# Fitting a nanobody to the helical surface of a DUF3958 protein

A helical surface rich in glutamate, glutamine and lysine is an awkward thing to grip. Such side chains are flexible and well solvated, so a binder must make up for the water it displaces. That is the problem posed by this site on a DUF3958 domain-containing protein from Carnobacterium.

Target sequence: MGQQSRIDELQEQLRNITEDRYQTETDLRKLEQNTNDVQSIFQRVQHLFNEMSETWRKGEMSGQIANLQQETLHQQKGYLHDSEQDYEELQKKKKTLRDKEDELYYQKLTLSRKEQTHGH

Starting nanobody: QVQLQESGGGLVQAGGSLRLSCTYSGQTFFFSVMGWFRQAPGKERETVATISLGKGSTQYADAVKGRFTISRDNAKDTVYLEMNSLKPEDTAVYYCASERLSSDSGEFDNWGQGTQVTVSS

Computed backbone of the complex, before any changes:
Amino acid sequence: MGQQSRIDELQEQLRNITEDRYQTETDLRKLEQNTNDVQSIFQRVQHLFNEMSETWRKGEMSGQIANLQQETLHQQKGYLHDSEQDYEELQKKKKTLRDKEDELYYQKLTLSRKEQTHGH
Amino acid sequence: QVQLQESGGGLVQAGGSLRLSCTYSGQTFFFSVMGWFRQAPGKERETVATISLGKGSTQYADAVKGRFTISRDNAKDTVYLEMNSLKPEDTAVYYCASERLSSDSGEFDNWGQGTQVTVSS
Repeated sequence: MGQQSRIDELQEQLRNITEDRYQTETDLRKLEQNTNDVQSIFQRVQHLFNEMSETWRKGEMSGQIANLQQETLHQQKGYLHDSEQDYEELQKKKKTLRDKEDELYYQKLTLSRKEQTHGH
Repeated sequence: QVQLQESGGGLVQAGGSLRLSCTYSGQTFFFSVMGWFRQAPGKERETVATISLGKGSTQYADAVKGRFTISRDNAKDTVYLEMNSLKPEDTAVYYCASERLSSDSGEFDNWGQGTQVTVSS
């Protein structure tokens, strides 16, 4: 297998890794957008519960409102925990792809210099 | 491991302005609640401002409302405190701190070294 054929193989691998890294970065951006939007919804819901608590301070509904508010807070914390785990996994994947990209680029560069030296 | 580094402190005249910065080194800045705290000599450390994710995530101590603004730049993993209309009573060591938003502790558990802010009359 010639040096140019090896360079072509590395170029193909590099293209695939770069594509995967770009997609991973897109997934991170989407996750951040979704997390921010969902958190804003929870904040609006908490504001609504605070208003309902003022309106219905006395009576049976005050206990039901408090229970719903606590359930909503629990769901919010669970969502944030799951979102953070996904974020950490995507960041780790991005780093792995970036490291492989750098490795392949270095290998390609090294072979390109050898071919130029021999082809003088 | 989370590391926080403050910068931007110094000496300023009353009525002046100063901008503090805090850089966050770690994996989860996006999911962190960031805060600025201050401690004057002989006083308890107090909350100045906090910021989280989502709209309306900022909170301020009454003493600084309308004068200070907290903000974050998620691309640079940095939180800022813009301080305007500074008063001598704002003189303190200012600390940056963080906690994970999903934490059940409710306590800031990562702290910077602090930066001195001195407001002369």

All structures and binding changes here are computational predictions rather than experimental observations. Numbering runs sequentially along each chain, not by an antibody scheme.

## F to I at position 31, L to I at position 53

In the binder, F31 of CDR1 rests against target T35, S83, E84 and Y87. L53 of CDR2 touches target T35 and Q39, and its backbone hydrogen-bonds to Q43.

The variant is predicted to impair binding severely, and no reliable pose emerges. Both positions stay hydrophobic, which suggests that shape matters at one or both.

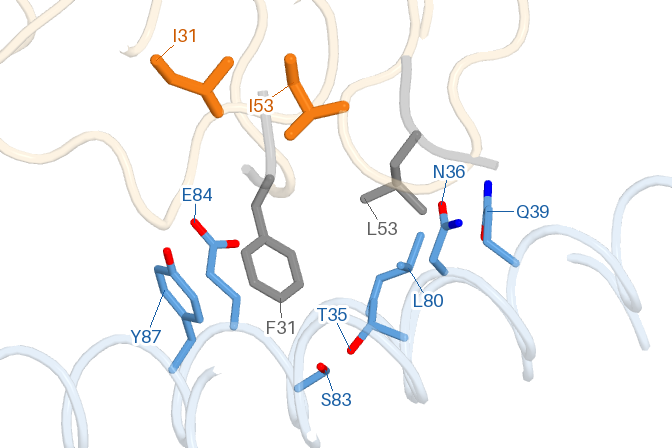
Isoleucines at binder positions 31 and 53, overlaid on the earlier pose near target T35, Q39 and Y87, with old side chains gray, new ones orange and target residues blue. Throughout, dashed lines are the polar contacts of just the one model drawn; the text follows the consensus of the predictions, so the two can differ.

## F to A at position 31, G to K at position 54

Binder F31 spans target T35, S83, E84 and Y87, while the backbone of binder G54 hydrogen-bonds to target N36.

These mutations are predicted to impair binding. Neither new residue keeps a steady contact, and the pose shifts. Binder Q27 reaches target Q91 and binder F29 meets E32 and T35, but binder T28 loses E84 and E88, and binder F30 loses E32. Removing the ring may let CDR1 slide, though the lysine could also contribute.

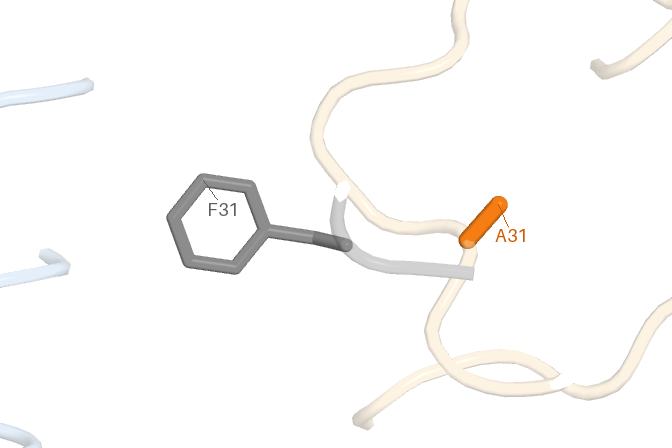
F to A at binder position 31, with the old binder overlaid on the new pose and no target residue near enough to draw.

## F to D at position 30, F to A at position 31

Binder F30 lies against target E32, T35 and Y87, sharing the last two with its neighbor F31.

Replacing both rings is predicted to impair binding greatly, leaving no dependable pose. Much nonpolar surface is gone, and target E32 may repel the aspartate.

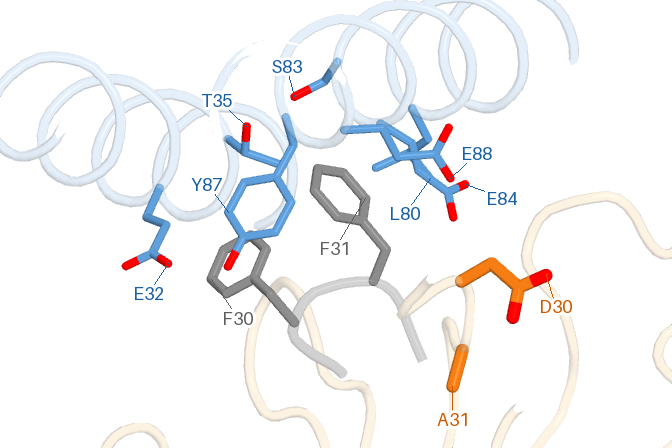
Binder D30 and A31 superimposed on the earlier pose, near target E32, T35, E84 and Y87.

## F to L at position 30, F to H at position 31

The same binder rings, both touching target T35 and Y87, become an aliphatic chain and a smaller, polar ring.

The change is predicted to impair binding sharply, and the binder cannot be placed with confidence. Partial likeness to phenylalanine seems insufficient in at least one position.

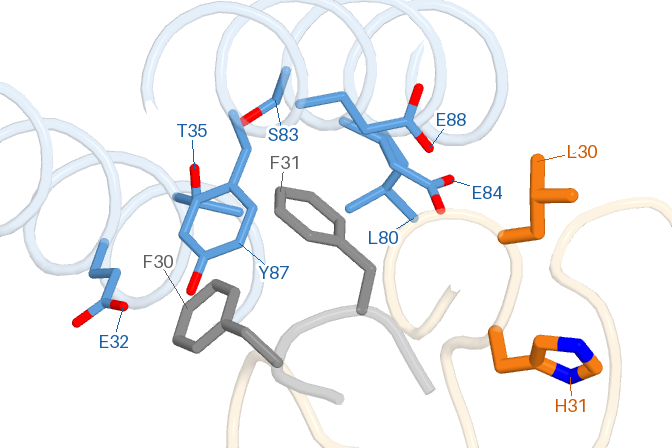
Binder L30 and H31 set on the earlier pose, beside target E32, T35, E84 and Y87.

## T to G at position 28, F to R at position 30

Binder T28 contacts target E84 and E88, and binder F30 contacts E32, T35 and Y87.

This pair is predicted to impair binding heavily, with no trustworthy pose. Arginine complements the acidic surroundings in charge but may not replace the ring's packing, and glycine may loosen the loop.

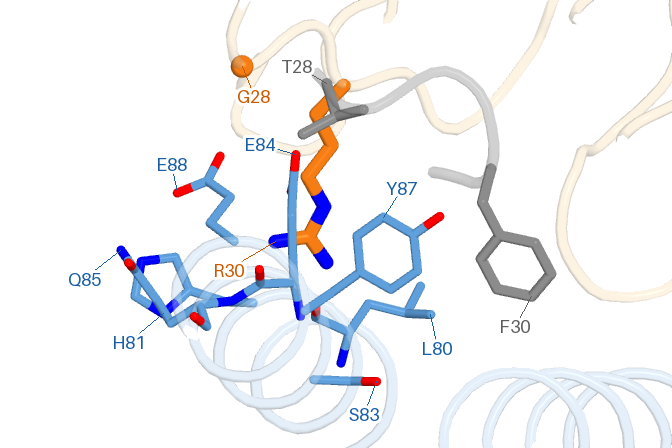
Binder G28 and R30 on the earlier pose, with target E84, Y87 and E88.

## S to K at position 57, S to D at position 102

Binder S57 only grazes target Q43. In CDR3, S102 sits against target L80 and H81 and hydrogen-bonds to E84.

Together the mutations are predicted to impair binding severely, and the pose becomes uncertain. Repulsion between the aspartate and target E84 is a plausible cause, although the lysine's effect cannot be separated.

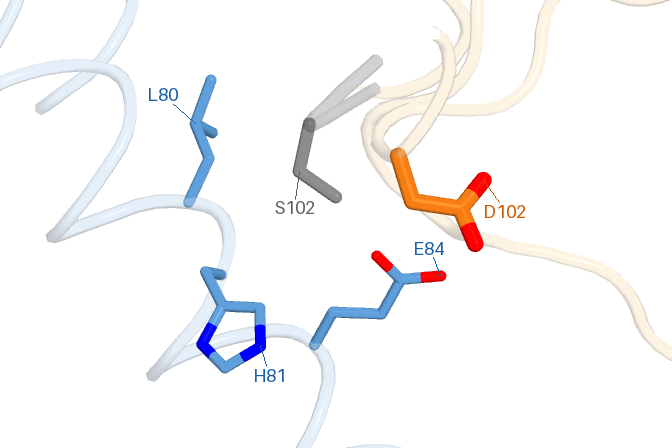
S to D at binder position 102, overlaid on the earlier pose by target L80, H81 and E84.

## F to K at position 31, L to V at position 53

Binder F31 covers target T35, S83, E84 and Y87, while binder L53 leans on T35 and Q39.

The variant is predicted to impair binding by a wide margin and yields no reliable pose. Lysine could in principle pair with target E84, but burying its charge in place of a flat ring is probably costly.

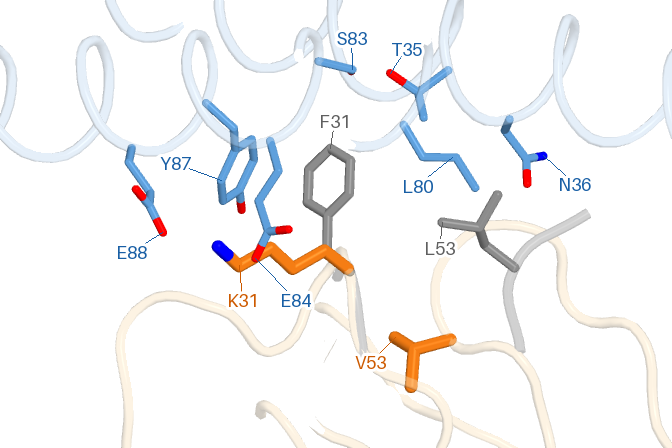
Binder K31 and V53 placed on the earlier pose, near target T35, N36, E84 and Y87.

## F to D at position 30, R to K at position 100

Binder F30 touches target E32, T35 and Y87, and R100 of CDR3 forms a salt bridge with target E84.

These changes are predicted to impair binding greatly, with no settled pose. Lysine keeps the positive charge, making the aspartate the likelier culprit, but arginine's reach may matter too.

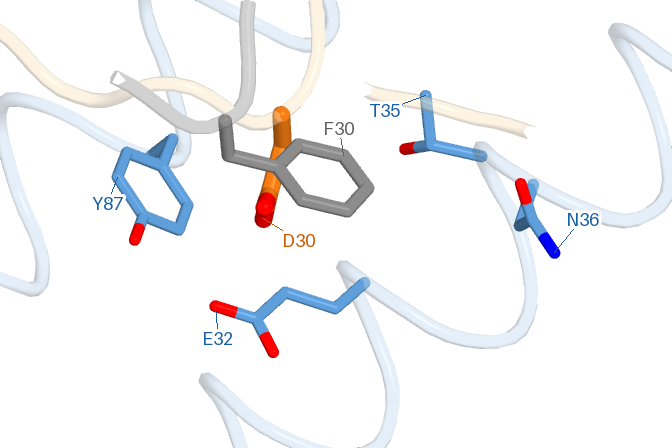
F to D at binder position 30, on the earlier pose among target E32, T35, N36 and Y87.

## F to Y at position 31, S to R at position 102

Binder F31 and S102 both contact target E84, the former also meeting T35, S83 and Y87, the latter L80 and H81.

Enlarging both is predicted to impair binding sharply, and no convincing pose remains. The added hydroxyl, the long arginine or both may lack room. The starting nanobody is still the best design so far.

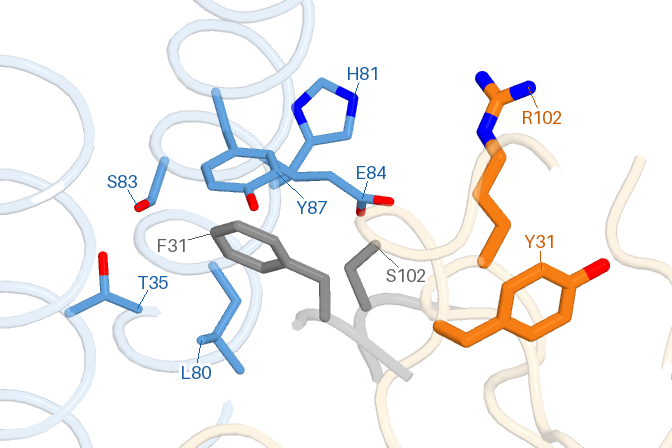
Binder Y31 and R102 overlaid on the earlier pose, with target T35, L80, H81, E84 and Y87.

## S to K at position 52, L to T at position 53

Binder S52 has no stable target contact. Binder L53 touches target T35 and Q39, with a backbone hydrogen bond to Q43.

The variant is predicted to improve binding and becomes the best design so far, so both mutations carry forward. Neither new residue contacts the target steadily. Binder K55 trades its backbone hydrogen bond to target S40 for a side-chain one, and binder S102 loses its hydrogen bond to E84.

These contacts do not explain the gain, though they show that the leucine is dispensable in this setting.

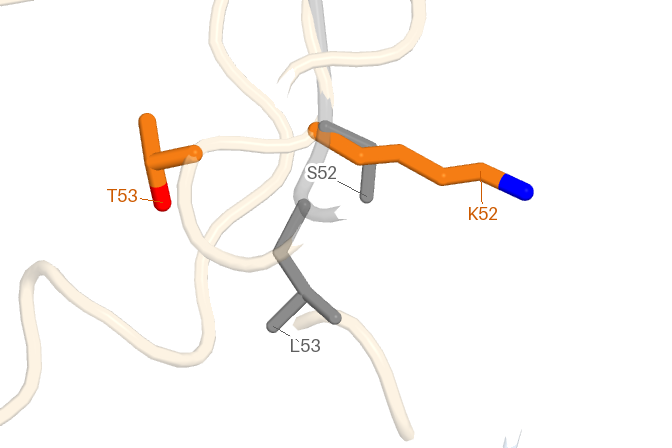
Binder K52 and T53, with the old binder overlaid on the new pose and no target residue close enough to show.

## F to Y at position 30, L to A at position 101

Binder F30 sits against target E32, T35 and Y87, and L101 of CDR3 against target L80.

Relative to the new best design so far, this is predicted to impair binding severely. The nanobody adopts a different pose. Its Y30 touches target T35, L80 and E84, hydrogen-bonding to E84 and, through the backbone, to N36. Its A101 meets target Y87 and makes a backbone hydrogen bond to Q91. The new bonds apparently do not compensate for the original packing.

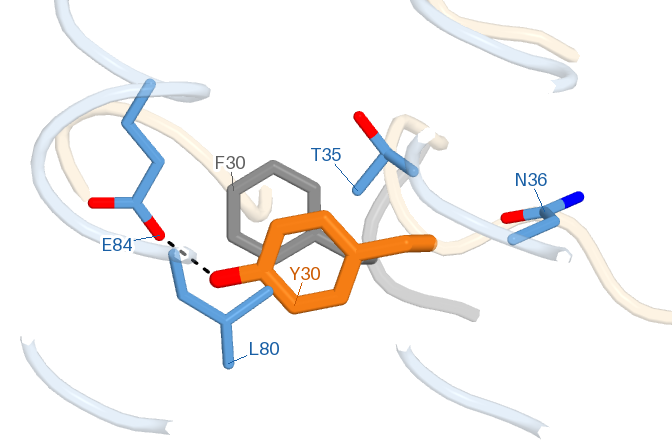
F to Y at binder position 30, with the old binder laid on the new pose near target T35, N36, L80 and E84.

## Q to Y at position 27, K to T at position 55

Q27 in the binder's CDR1 contacts target E88, and binder K55 hydrogen-bonds to target S40.

The mutations are predicted to improve binding, and both join K52 and T53 in the best design so far. Binder Y27 keeps target E88 and adds Q91, K92 and K95, whereas binder T55 only brushes N36.

A broad ring can lie along the methylene groups of these long side chains while their polar tips stay in water. That probably outweighs the lost hydrogen bond, but no variant isolates the tyrosine's contribution.

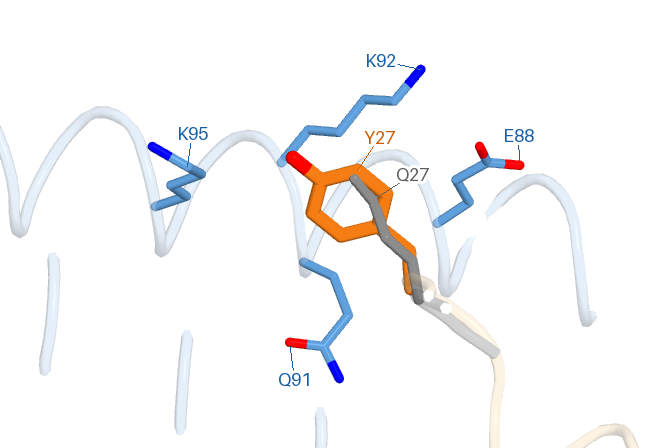
Q to Y at binder position 27, beside target E88, Q91, K92 and K95.

## F to L at position 31, L to G at position 101

Binder F31 still contacts target T35, S83, E84 and Y87, and binder L101 covers L80.

Shrinking both is predicted to impair binding heavily, and the placement is unreliable. Leucine lacks the flat aromatic face and glycine has no side chain, so two loops may lose their hold together.

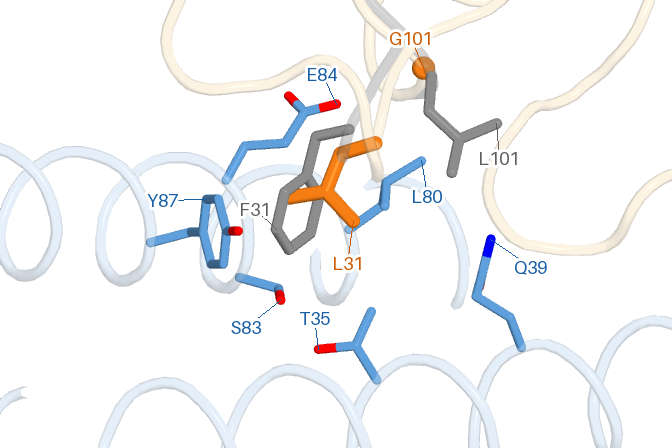
Binder L31 and G101, with target T35, L80, E84 and Y87.

## Y to F at position 27, F to W at position 30

Binder Y27 lies along target E88, Q91, K92 and K95. Binder F30 now touches N36 as well as E32, T35 and Y87.

Although both stay aromatic, the variant is predicted to impair binding greatly, with no dependable pose. Tryptophan may be too bulky, or the tyrosine hydroxyl may matter.

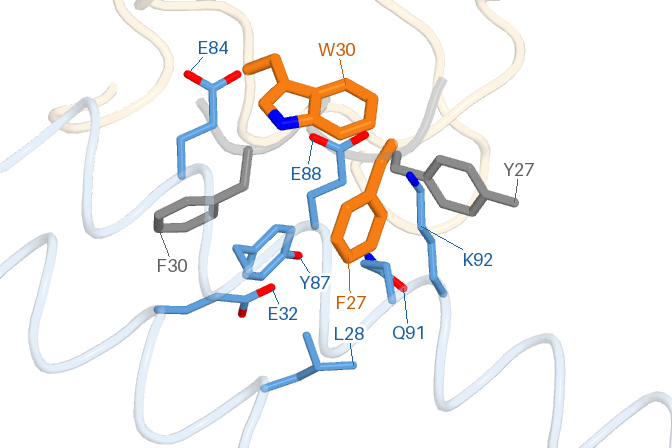
Binder F27 and W30 on the earlier pose, near target E32, Y87, E88, Q91 and K92.

## F to G at position 30, S to L at position 102

Binder F30 meets target E32, T35, N36 and Y87, while binder S102 nestles against L80 and H81.

This combination is predicted to impair binding sharply and leaves the pose unresolved. Glycine removes the ring, and leucine may crowd a space that suits serine.

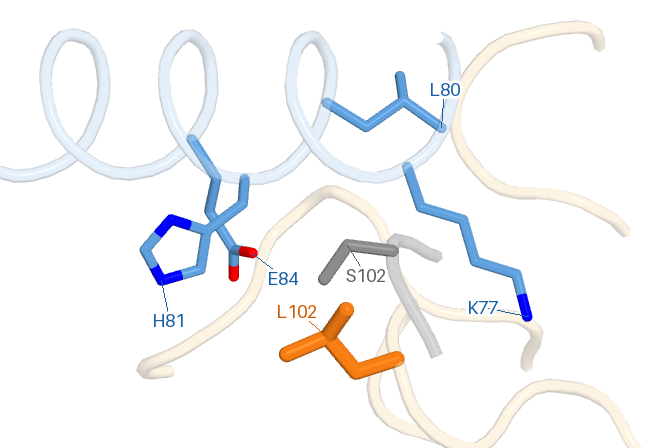
S to L at binder position 102, on the earlier pose by target K77, L80, H81 and E84.

## F to K at position 31, S to D at position 102

Binder F31 rests on target T35, S83, E84 and Y87, and binder S102 on L80 and H81.

Charging both positions is predicted to impair binding severely, without a credible pose. Each mutation has fared similarly with another partner, consistent with a cost for buried charge, though neither is tested alone.

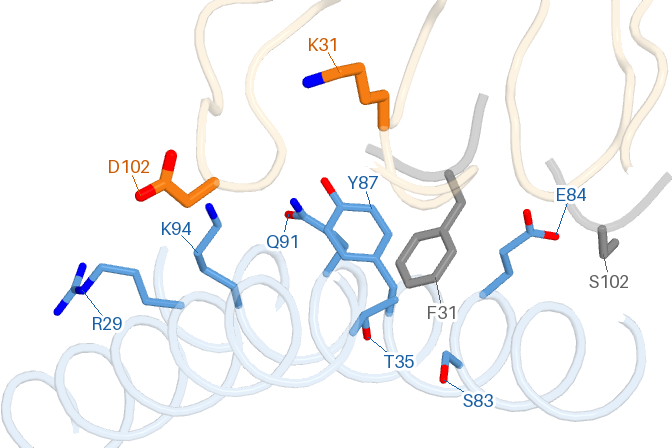
The variant with binder K31 and D102, shown with target T35, S83, E84 and Y87.

## F to V at position 30, S to G at position 103

Binder F30 contacts target E32, T35, N36 and Y87, and the backbone of binder S103 hydrogen-bonds to target K77.

The pair is predicted to impair binding greatly, and no reliable pose is found. Valine is probably too short to span the ring's contacts. Glycine can still make a backbone bond but may leave CDR3 too mobile.

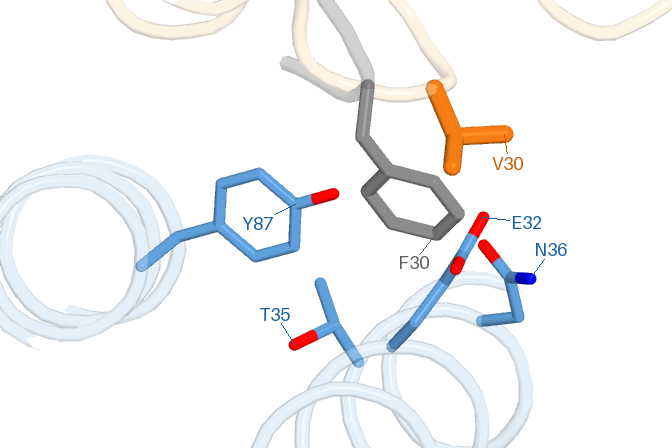
F to V at binder position 30, among target E32, T35, N36 and Y87.

## What this target wants from a binder

The best design overall carries Q to Y at position 27, S to K at position 52, L to T at position 53 and K to T at position 55. Together these are predicted to improve binding greatly over the start, with a confidently modelled interface.

Final nanobody: QVQLQESGGGLVQAGGSLRLSCTYSGYTFFFSVMGWFRQAPGKERETVATIKTGTGSTQYADAVKGRFTISRDNAKDTVYLEMNSLKPEDTAVYYCASERLSSDSGEFDNWGQGTQVTVSS

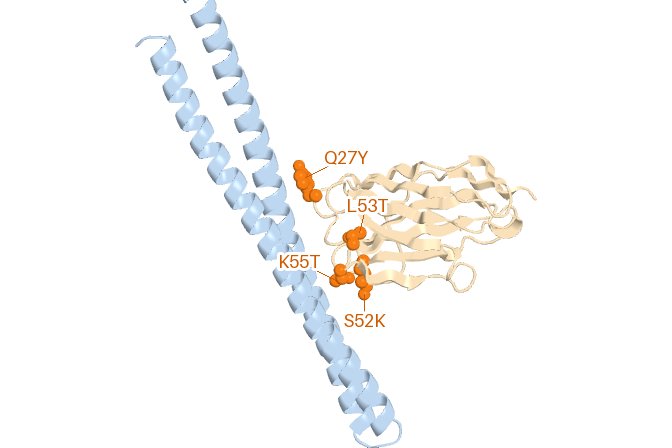
The final complex, with the target pale blue, the binder pale orange and side chains that differ from the start as orange spheres.

The predictions favor an aromatic CDR1. Binder F30 and F31 bridge the helices at target T35 and Y87, and Y27 extends the contact from target E88 to K95. Binder T28 touches target E88 and hydrogen-bonds to E84.

In CDR3, they favor a positive R100 paired with target E84, a hydrophobic L101 on target L80, and a small, neutral S102 beside target L80 and H81. Backbone hydrogen bonds link binder S103 to target K77 and binder G54 to target N36. CDR2 accepts polar replacements at positions 52, 53 and 55.

The predictions argue against replacing either phenylalanine, even with another aromatic, against trimming binder L101, and against charge or bulk at position 102. Because the mutations all come in pairs, these preferences are inferences, best supported for the two phenylalanines.